# Reshaping a Minibinder for a Tellurite Resistance Protein

Our target was a tellurite resistance protein from Alphaproteobacteria, possibly one domain of it.

Target sequence: MTIASGLEVTLSPQEALIYTMVLASAVDTSVKDEELRTMSGIVRGLPAFDGFDPDGVPGAVESCMQLISSGEHGVEEAIAVIRNSLPPKLRETAYALALDVIAADGKAEQEELRLLEMLRHRLDIDRLVAAGIERGARARWTRA

Starting binder, our first template: MESERVRELVRFFAENRGLSAKERARKLVEEMGFDRKAALLYVILYLFFGGSPSFERALRLVR

Predicted structure:
């Protein structure tokens, strides 16, 4: 059922996950090469991306960047598109991906923490579940 | 995107490994004359693809 008022954006689940990673990247302007390997590895390695053509990534990235830049509420609009497009069973996956992008160097700044809080709320992720996901990300990215 | 521009971008990212995304975006704007939105797009595409042939292909697909 369509209820949009002129801007209907329906993404595939994979495009919604890509939007999530783009949001995390755009907020974290200090992203480094090790964080790059994380995003590459995610698209190639996660079951959610099985069968997904990587040639779909550039268009999704460009589309998300255009939405984020479209006005003072671009980030909120991008999150709404993600929520409306993402199957509920992948909401925790999206949160985990945002954390992996943001926390790859083990540090998160205020803008990144605000984004994570917005995502947790908008994706209806239980606080205990979110804490577990956060702990798992920290464990994965701890240096020796 | 036209081939010469793609080659310039591929070279830029190869020559500036070790800089943050922010530093790369700044150099793309200040030294190569890209607008900020384009610079951020290219930096984010590099975050997805790295310096592989996939990055070169991605650049051709967005412009």

Nothing here was measured in a laboratory; the structures and the effects on binding were all computed predictions.

## Trial 1: L41->I

The first change fell in the middle of the binder's third helix. There, L41 lay against V61 and E62 of the target. The trial replaced it with isoleucine, an equally greasy side chain that branches closer to the backbone.

Computed binding went up by a large margin, and I41 entered the template. The new side chain kept E62, gave up V61 and picked up the target's M65. Nearby, the binder's F48 lost its contact with V22. Perhaps the branched shape simply suited this surface better, though the contact changes were too small to account for so large a gain.

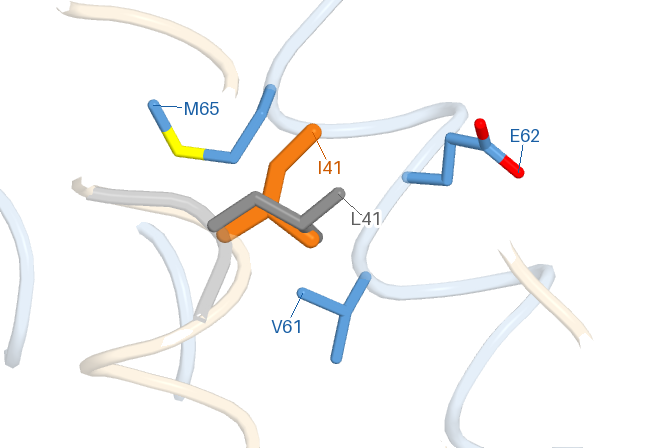
Close-up of L41->I, with the old side chain in gray, the new one in orange, and target residues V61, E62 and M65 in blue. Here and below, any dashes link polar atoms that lie close in one sampled model; a bond that most other predictions lack is treated as absent in the text.

## Trial 2: K37->V

One helical turn earlier sat K37, a long, positively charged residue resting on the target's M65 and Q66. The change to valine made it short, greasy and uncharged.

Computed binding went down, so K37 stayed in the template. V37 still met M65 but no longer reached Q66, which fits its smaller size. Further off, the binder's A21 traded a backbone-to-backbone hydrogen bond with V31 for a backbone hydrogen bond to D33. Other contacts came and went, so the shorter side chain was at best part of the explanation.

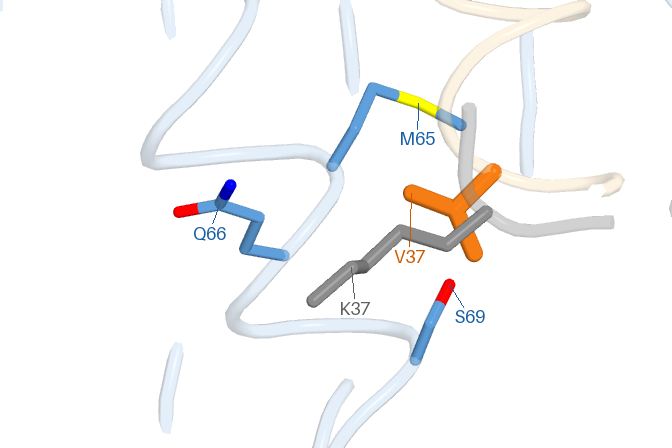
Close-up of K37->V, with target residues M65, Q66 and S69.

## Trial 3: L40->V

Next door, still on helix 3, L40 of the binder packed against the target's M65. Valine kept the greasy character but made the side chain smaller.

Computed binding went down sharply, and L40 was kept. The modelling could not settle on a trustworthy placement for this variant, so there were no new contacts to read. A smaller side chain would be expected to fill less space beside M65, but that alone hardly explained a drop of this size.

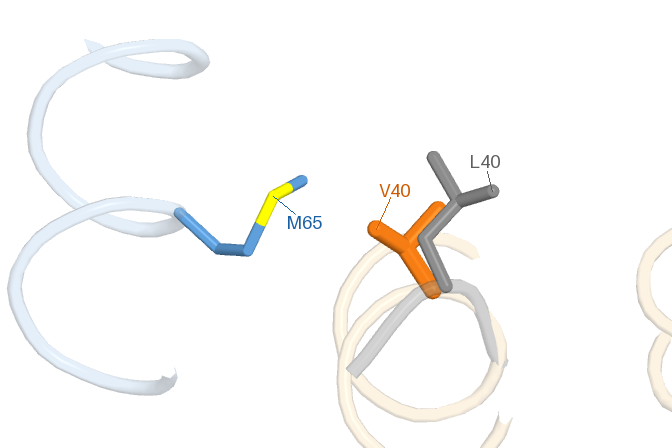
Close-up of L40->V, the variant laid onto the earlier design's pose, with target residue M65.

## Trial 4: K22->D and F49->Y

This trial made two changes at once. On helix 2, K22 touched the target's T29 and shared a backbone-to-backbone hydrogen bond with it; aspartate reversed its charge. On helix 3, F49 packed against V57 and P58; tyrosine kept the ring and added a hydroxyl.

Computed binding went down, and neither change was carried forward. D22 now contacted S30 and V31, with a side-chain hydrogen bond to the backbone of V31. Y49 formed a side-chain hydrogen bond to the backbone of P54 and held P58, but lost V57. The whole binder also shifted, and the salt bridge between its R24 and the target's D33 disappeared. That lost charge pairing may have contributed, but the trial could not say which change was responsible.

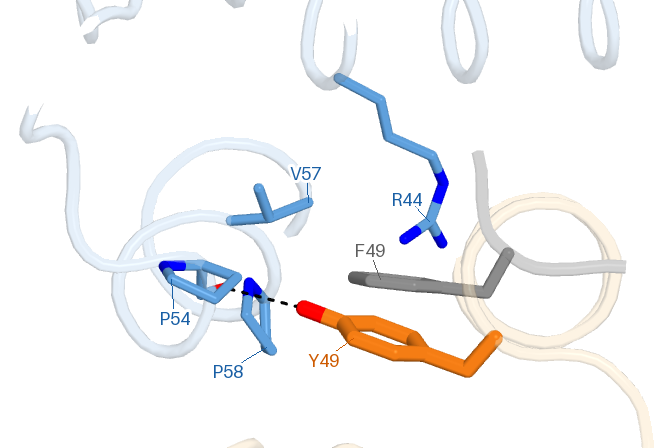
Close-up of F49->Y, with target residues R44, P54, V57 and P58.

## Trial 5: V62->Q

V62 sat in the loop at the binder's tail end, tucked against the target's P58 and E62. Glutamine was longer and polar.

Computed binding went down by a large margin, leaving V62 in place. Q62 made only slight contact with P58 and E62, and the neighboring R63 lost its backbone hydrogen bond to E62. A likely reason is that a polar side chain was a poor partner for greasy P58.

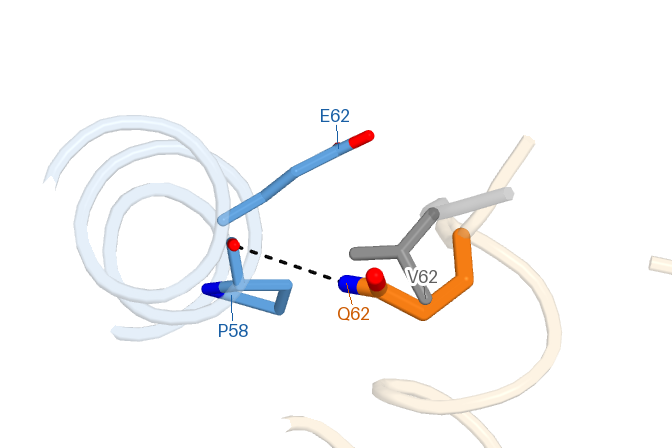
Close-up of V62->Q, with target residues P58 and E62.

## Trial 6: K37->V and L47->Y

The valine at position 37 returned, this time with a partner. K37 again touched M65 and Q66. L47, further along helix 3, packed on V31, L36 and M39 of the target; tyrosine offered a larger, aromatic side chain with a hydroxyl.

Computed binding went up, and both changes joined I41 in the template. V37 kept only M65. Y47 gained a hydrogen bond to D33, packed on D33, L36 and R37, and made a backbone hydrogen bond to S40. The binder shifted, losing the R24 salt bridge with D33, while its R36 gained a side-chain hydrogen bond to the backbone of T29. Since V37 alone had lowered computed binding, Y47 probably mattered, perhaps because it could pair polar and greasy contacts. It was never tried without V37, however, so the gain belonged to the pair.

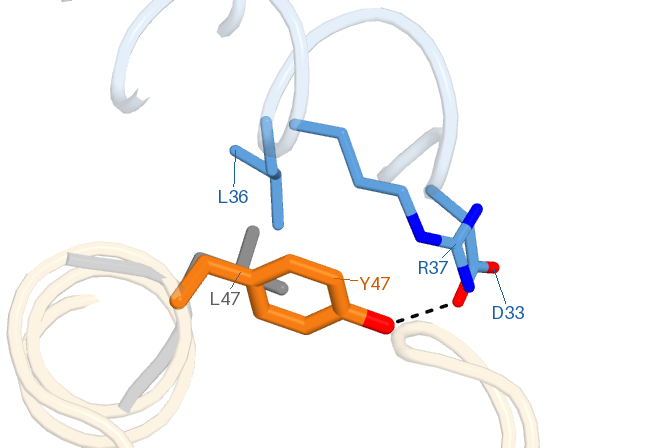
Close-up of L47->Y, the old binder laid onto the new pose, with target residues D33, L36 and R37.

## Trial 7: V62->W

Back in the tail loop, V62 still rested on P58 and E62 in the new template. Tryptophan put a very large aromatic side chain in its place.

Computed binding went down by a large margin, and the template kept valine. W62 did form a hydrogen bond to E62 and packed on it, but lost P58. Around it, L61 also lost P58, R57 lost its packing on D55, and R63 lost its backbone hydrogen bond to E62. The likeliest reading is that tryptophan was too bulky for the spot and disturbed its neighbors.

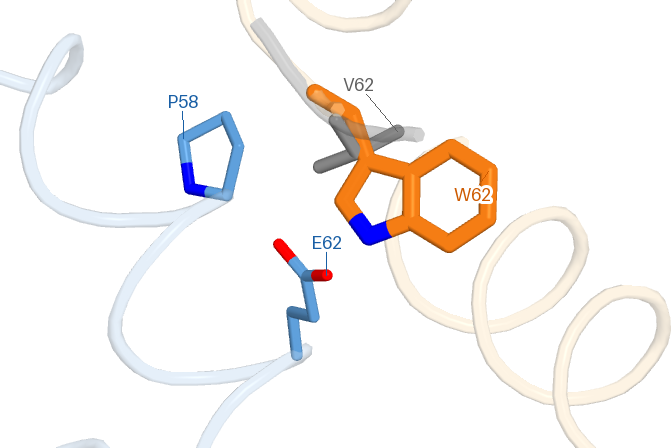
Close-up of V62->W, with target residues P58 and E62.

## Trial 8: L45->F

On helix 3, L45 packed against the target's P58 and V61. Phenylalanine was also greasy, but larger and flat.

Computed binding went down, and L45 remained. F45 touched the same two residues; the only listed loss was the binder's L61 letting go of D55. The larger ring may have fitted less comfortably, but the contacts gave little evidence either way.

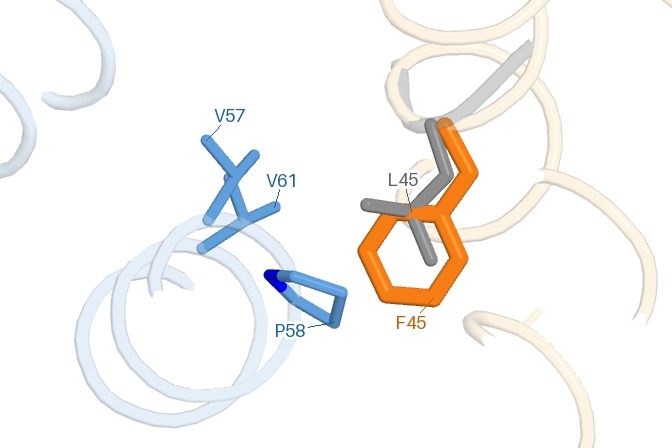
Close-up of L45->F, with target residues V57, P58 and V61.

## Trial 9: V62->L

Position 62 came up once more, with V62 on P58 and E62 as before. Leucine was only slightly larger than valine and just as greasy.

Computed binding held about level, so the template did not change. L62 kept both contacts, although R57 lost its packing on D55. The similar size and character of the two side chains would account for the small effect.

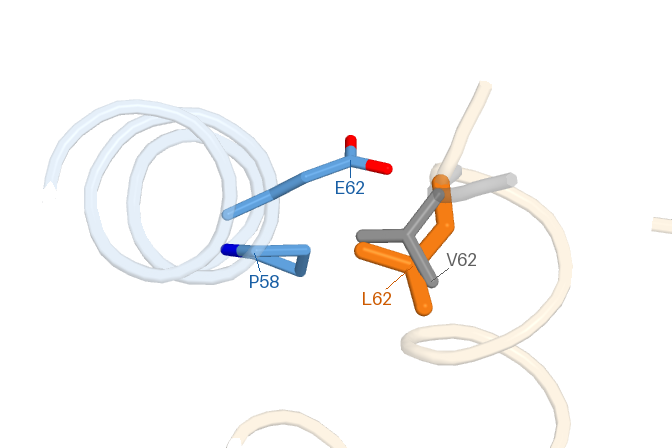
Close-up of V62->L, with target residues P58 and E62.

## Trial 10: F48->R

F48, on helix 3, packed among M39, S40, V43 and V57 of the target, and its backbone hydrogen-bonded to R44. Arginine replaced the greasy ring with a long, positively charged chain.

Computed binding went down by a large margin, and F48 stayed. The model offered no dependable pose for the variant. Placing a charge among mostly greasy side chains was the probable problem.

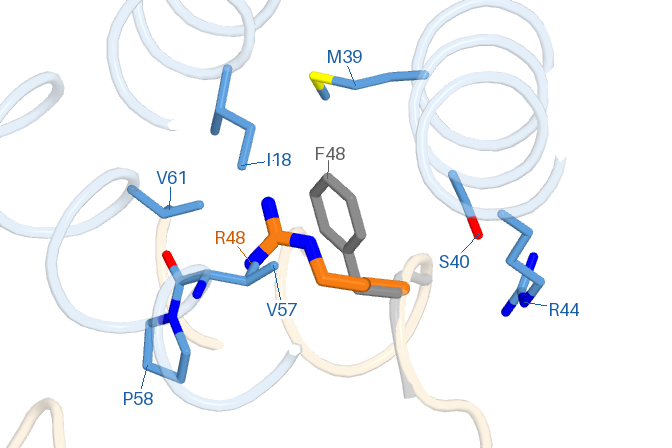
Close-up of F48->R, the variant laid onto the earlier design's pose, with target residues I18, M39, S40, R44, V57, P58 and V61.

## Trial 11: K22->Q and I44->M

Two changes again. K22, on helix 2, now only grazed the target's V31; glutamine removed its charge. I44, on helix 3, packed on V61 and M65; methionine was longer and more flexible.

Computed binding was essentially unchanged, and the template stood. Q22 lightly met S30 and V31. M44 held V61 and M65 and added V22 and L36, while the binder's A21 gained packing on D33. Extra greasy contact did not translate into a predicted gain, and the pairing left the separate effects open.

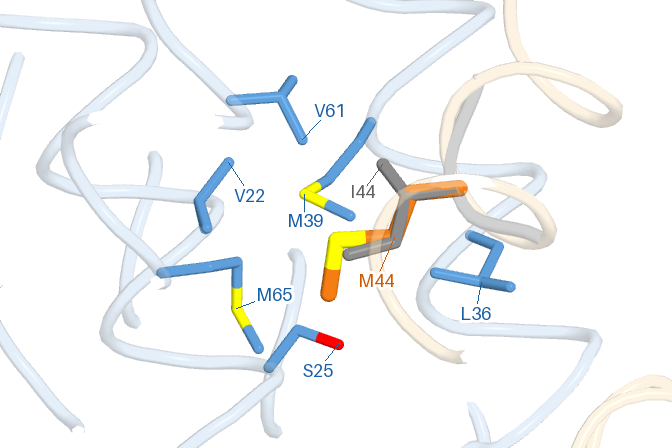
Close-up of I44->M, with target residues V22, S25, L36, M39, V61 and M65.

## Trial 12: K22->Q

Here the glutamine was tried alone, with K22 again just grazing V31.

Computed binding stayed about where it was, and lysine was retained. Q22 made light contact with S30 and V31. With so little contact before or after, a small effect was unsurprising.

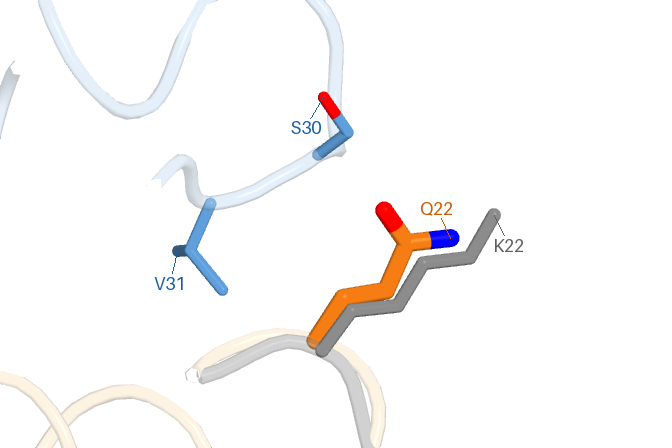
Close-up of K22->Q, with target residues S30 and V31.

## Trial 13: S20->K

S20 sat in the loop just before helix 2, only brushing the target's D33. Lysine brought a longer side chain and a positive charge.

Computed binding barely moved, so S20 remained. K20 did pack on D33, and the opposite charges should have been compatible, but no salt bridge appeared in the model.

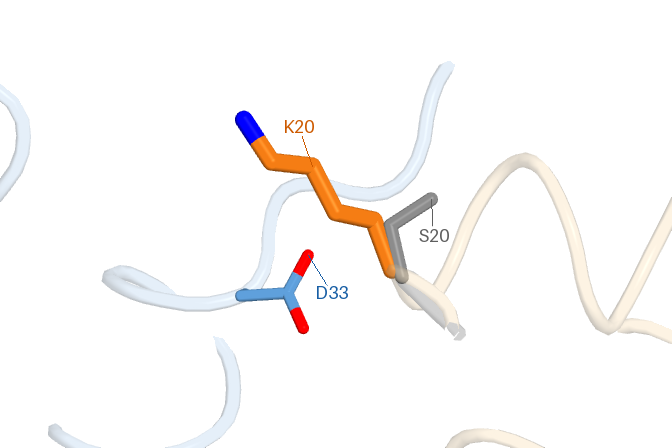
Close-up of S20->K, with target residue D33.

## Trial 14: F48->Y

This trial returned to F48 and its contacts with M39, S40, V43 and V57. Tyrosine preserved the ring and added a polar hydroxyl.

Computed binding went down, and phenylalanine kept its place. Y48 held S40, V43 and V57, gained packing on R44 and lost M39. Its backbone hydrogen bond to R44 survived, but neighboring Y47 lost its own to S40. The added polarity may have suited this greasy pocket poorly.

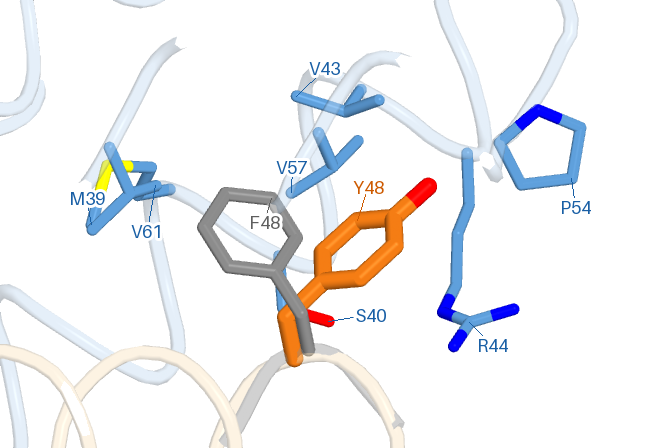
Close-up of F48->Y, with target residues M39, S40, V43, R44, P54, V57 and V61.

## Trial 15: I44->M

Now methionine was tested by itself at position 44, where I44 packed on V61 and M65.

Computed binding again came out nearly even, and I44 stayed. M44 kept both contacts and added V22. Both side chains were greasy and of similar bulk, which probably made them interchangeable here.

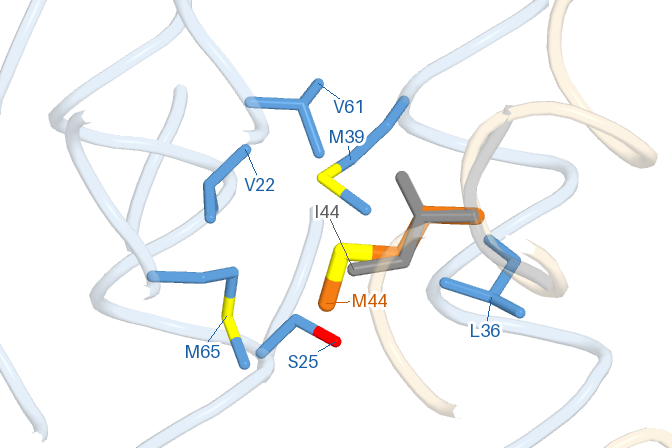
Close-up of I44->M, with target residues V22, S25, L36, M39, V61 and M65.

## Trial 16: A21->P

A21, on helix 2, packed on V31 and made a backbone hydrogen bond to D33. Proline was bulkier and more rigid.

Computed binding showed no real change, and alanine was kept. P21 lost the hydrogen bond but packed on V31, K32, D33 and L36. The wider contact may have offset the loss.

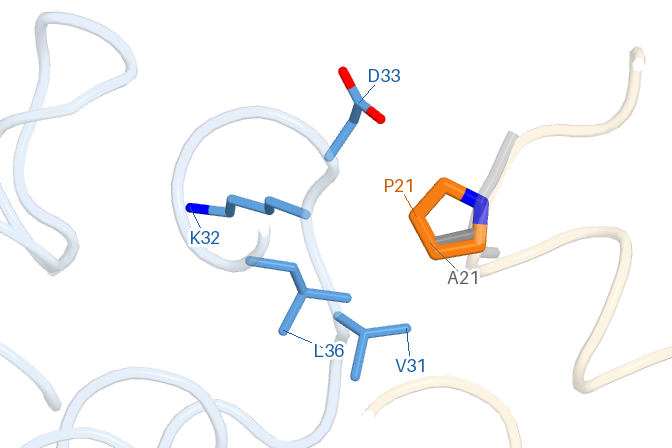
Close-up of A21->P, with target residues V31, K32, D33 and L36.

## The final design

The best design was therefore the one from trial 6, carrying K37->V, L41->I and L47->Y. Its computed binding was far above the starting binder's, and its interface was modelled with confidence.

Final binder: MESERVRELVRFFAENRGLSAKERARKLVEEMGFDRVAALIYVILYYFFGGSPSFERALRLVR

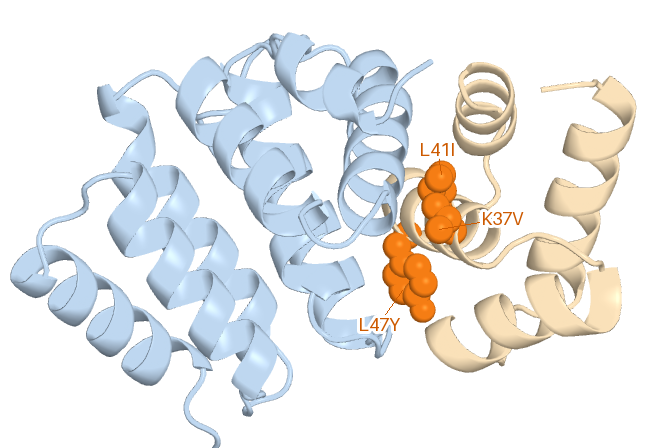
The whole final complex, with the target in pale blue, the binder in pale orange, and the side chains that differ from the start as orange spheres.

## What this target wants from a binder

The predictions favored a greasy third helix. Position 48 called for phenylalanine among M39, V43 and V57: tyrosine lowered computed binding, and arginine lowered it far more. Leucine was preferred to valine at 40 and to phenylalanine at 45. Isoleucine was strongly preferred to leucine at 41, while 44 accepted isoleucine or methionine.

Position 47, near D33, L36 and R37, favored tyrosine when valine sat at 37. Valine at 37 without that tyrosine did worse than lysine, so the two are best treated as a set. At 49, phenylalanine is the cautious choice, since tyrosine was tried only alongside K22->D.

At the tail, position 62 wanted a modest greasy side chain against P58 and E62. Valine and leucine served equally; polar glutamine and bulky tryptophan are best avoided. Nearby, R57 formed a salt bridge with D55 in the final model, a sensible contact to keep, although no trial changed it.

Positions 20, 21 and 22 were forgiving: lysine, proline and glutamine, respectively, made little difference there. The predictions suggest putting design effort into the shape and greasiness of helix 3 and the tail before adding charge or bulk at the edges.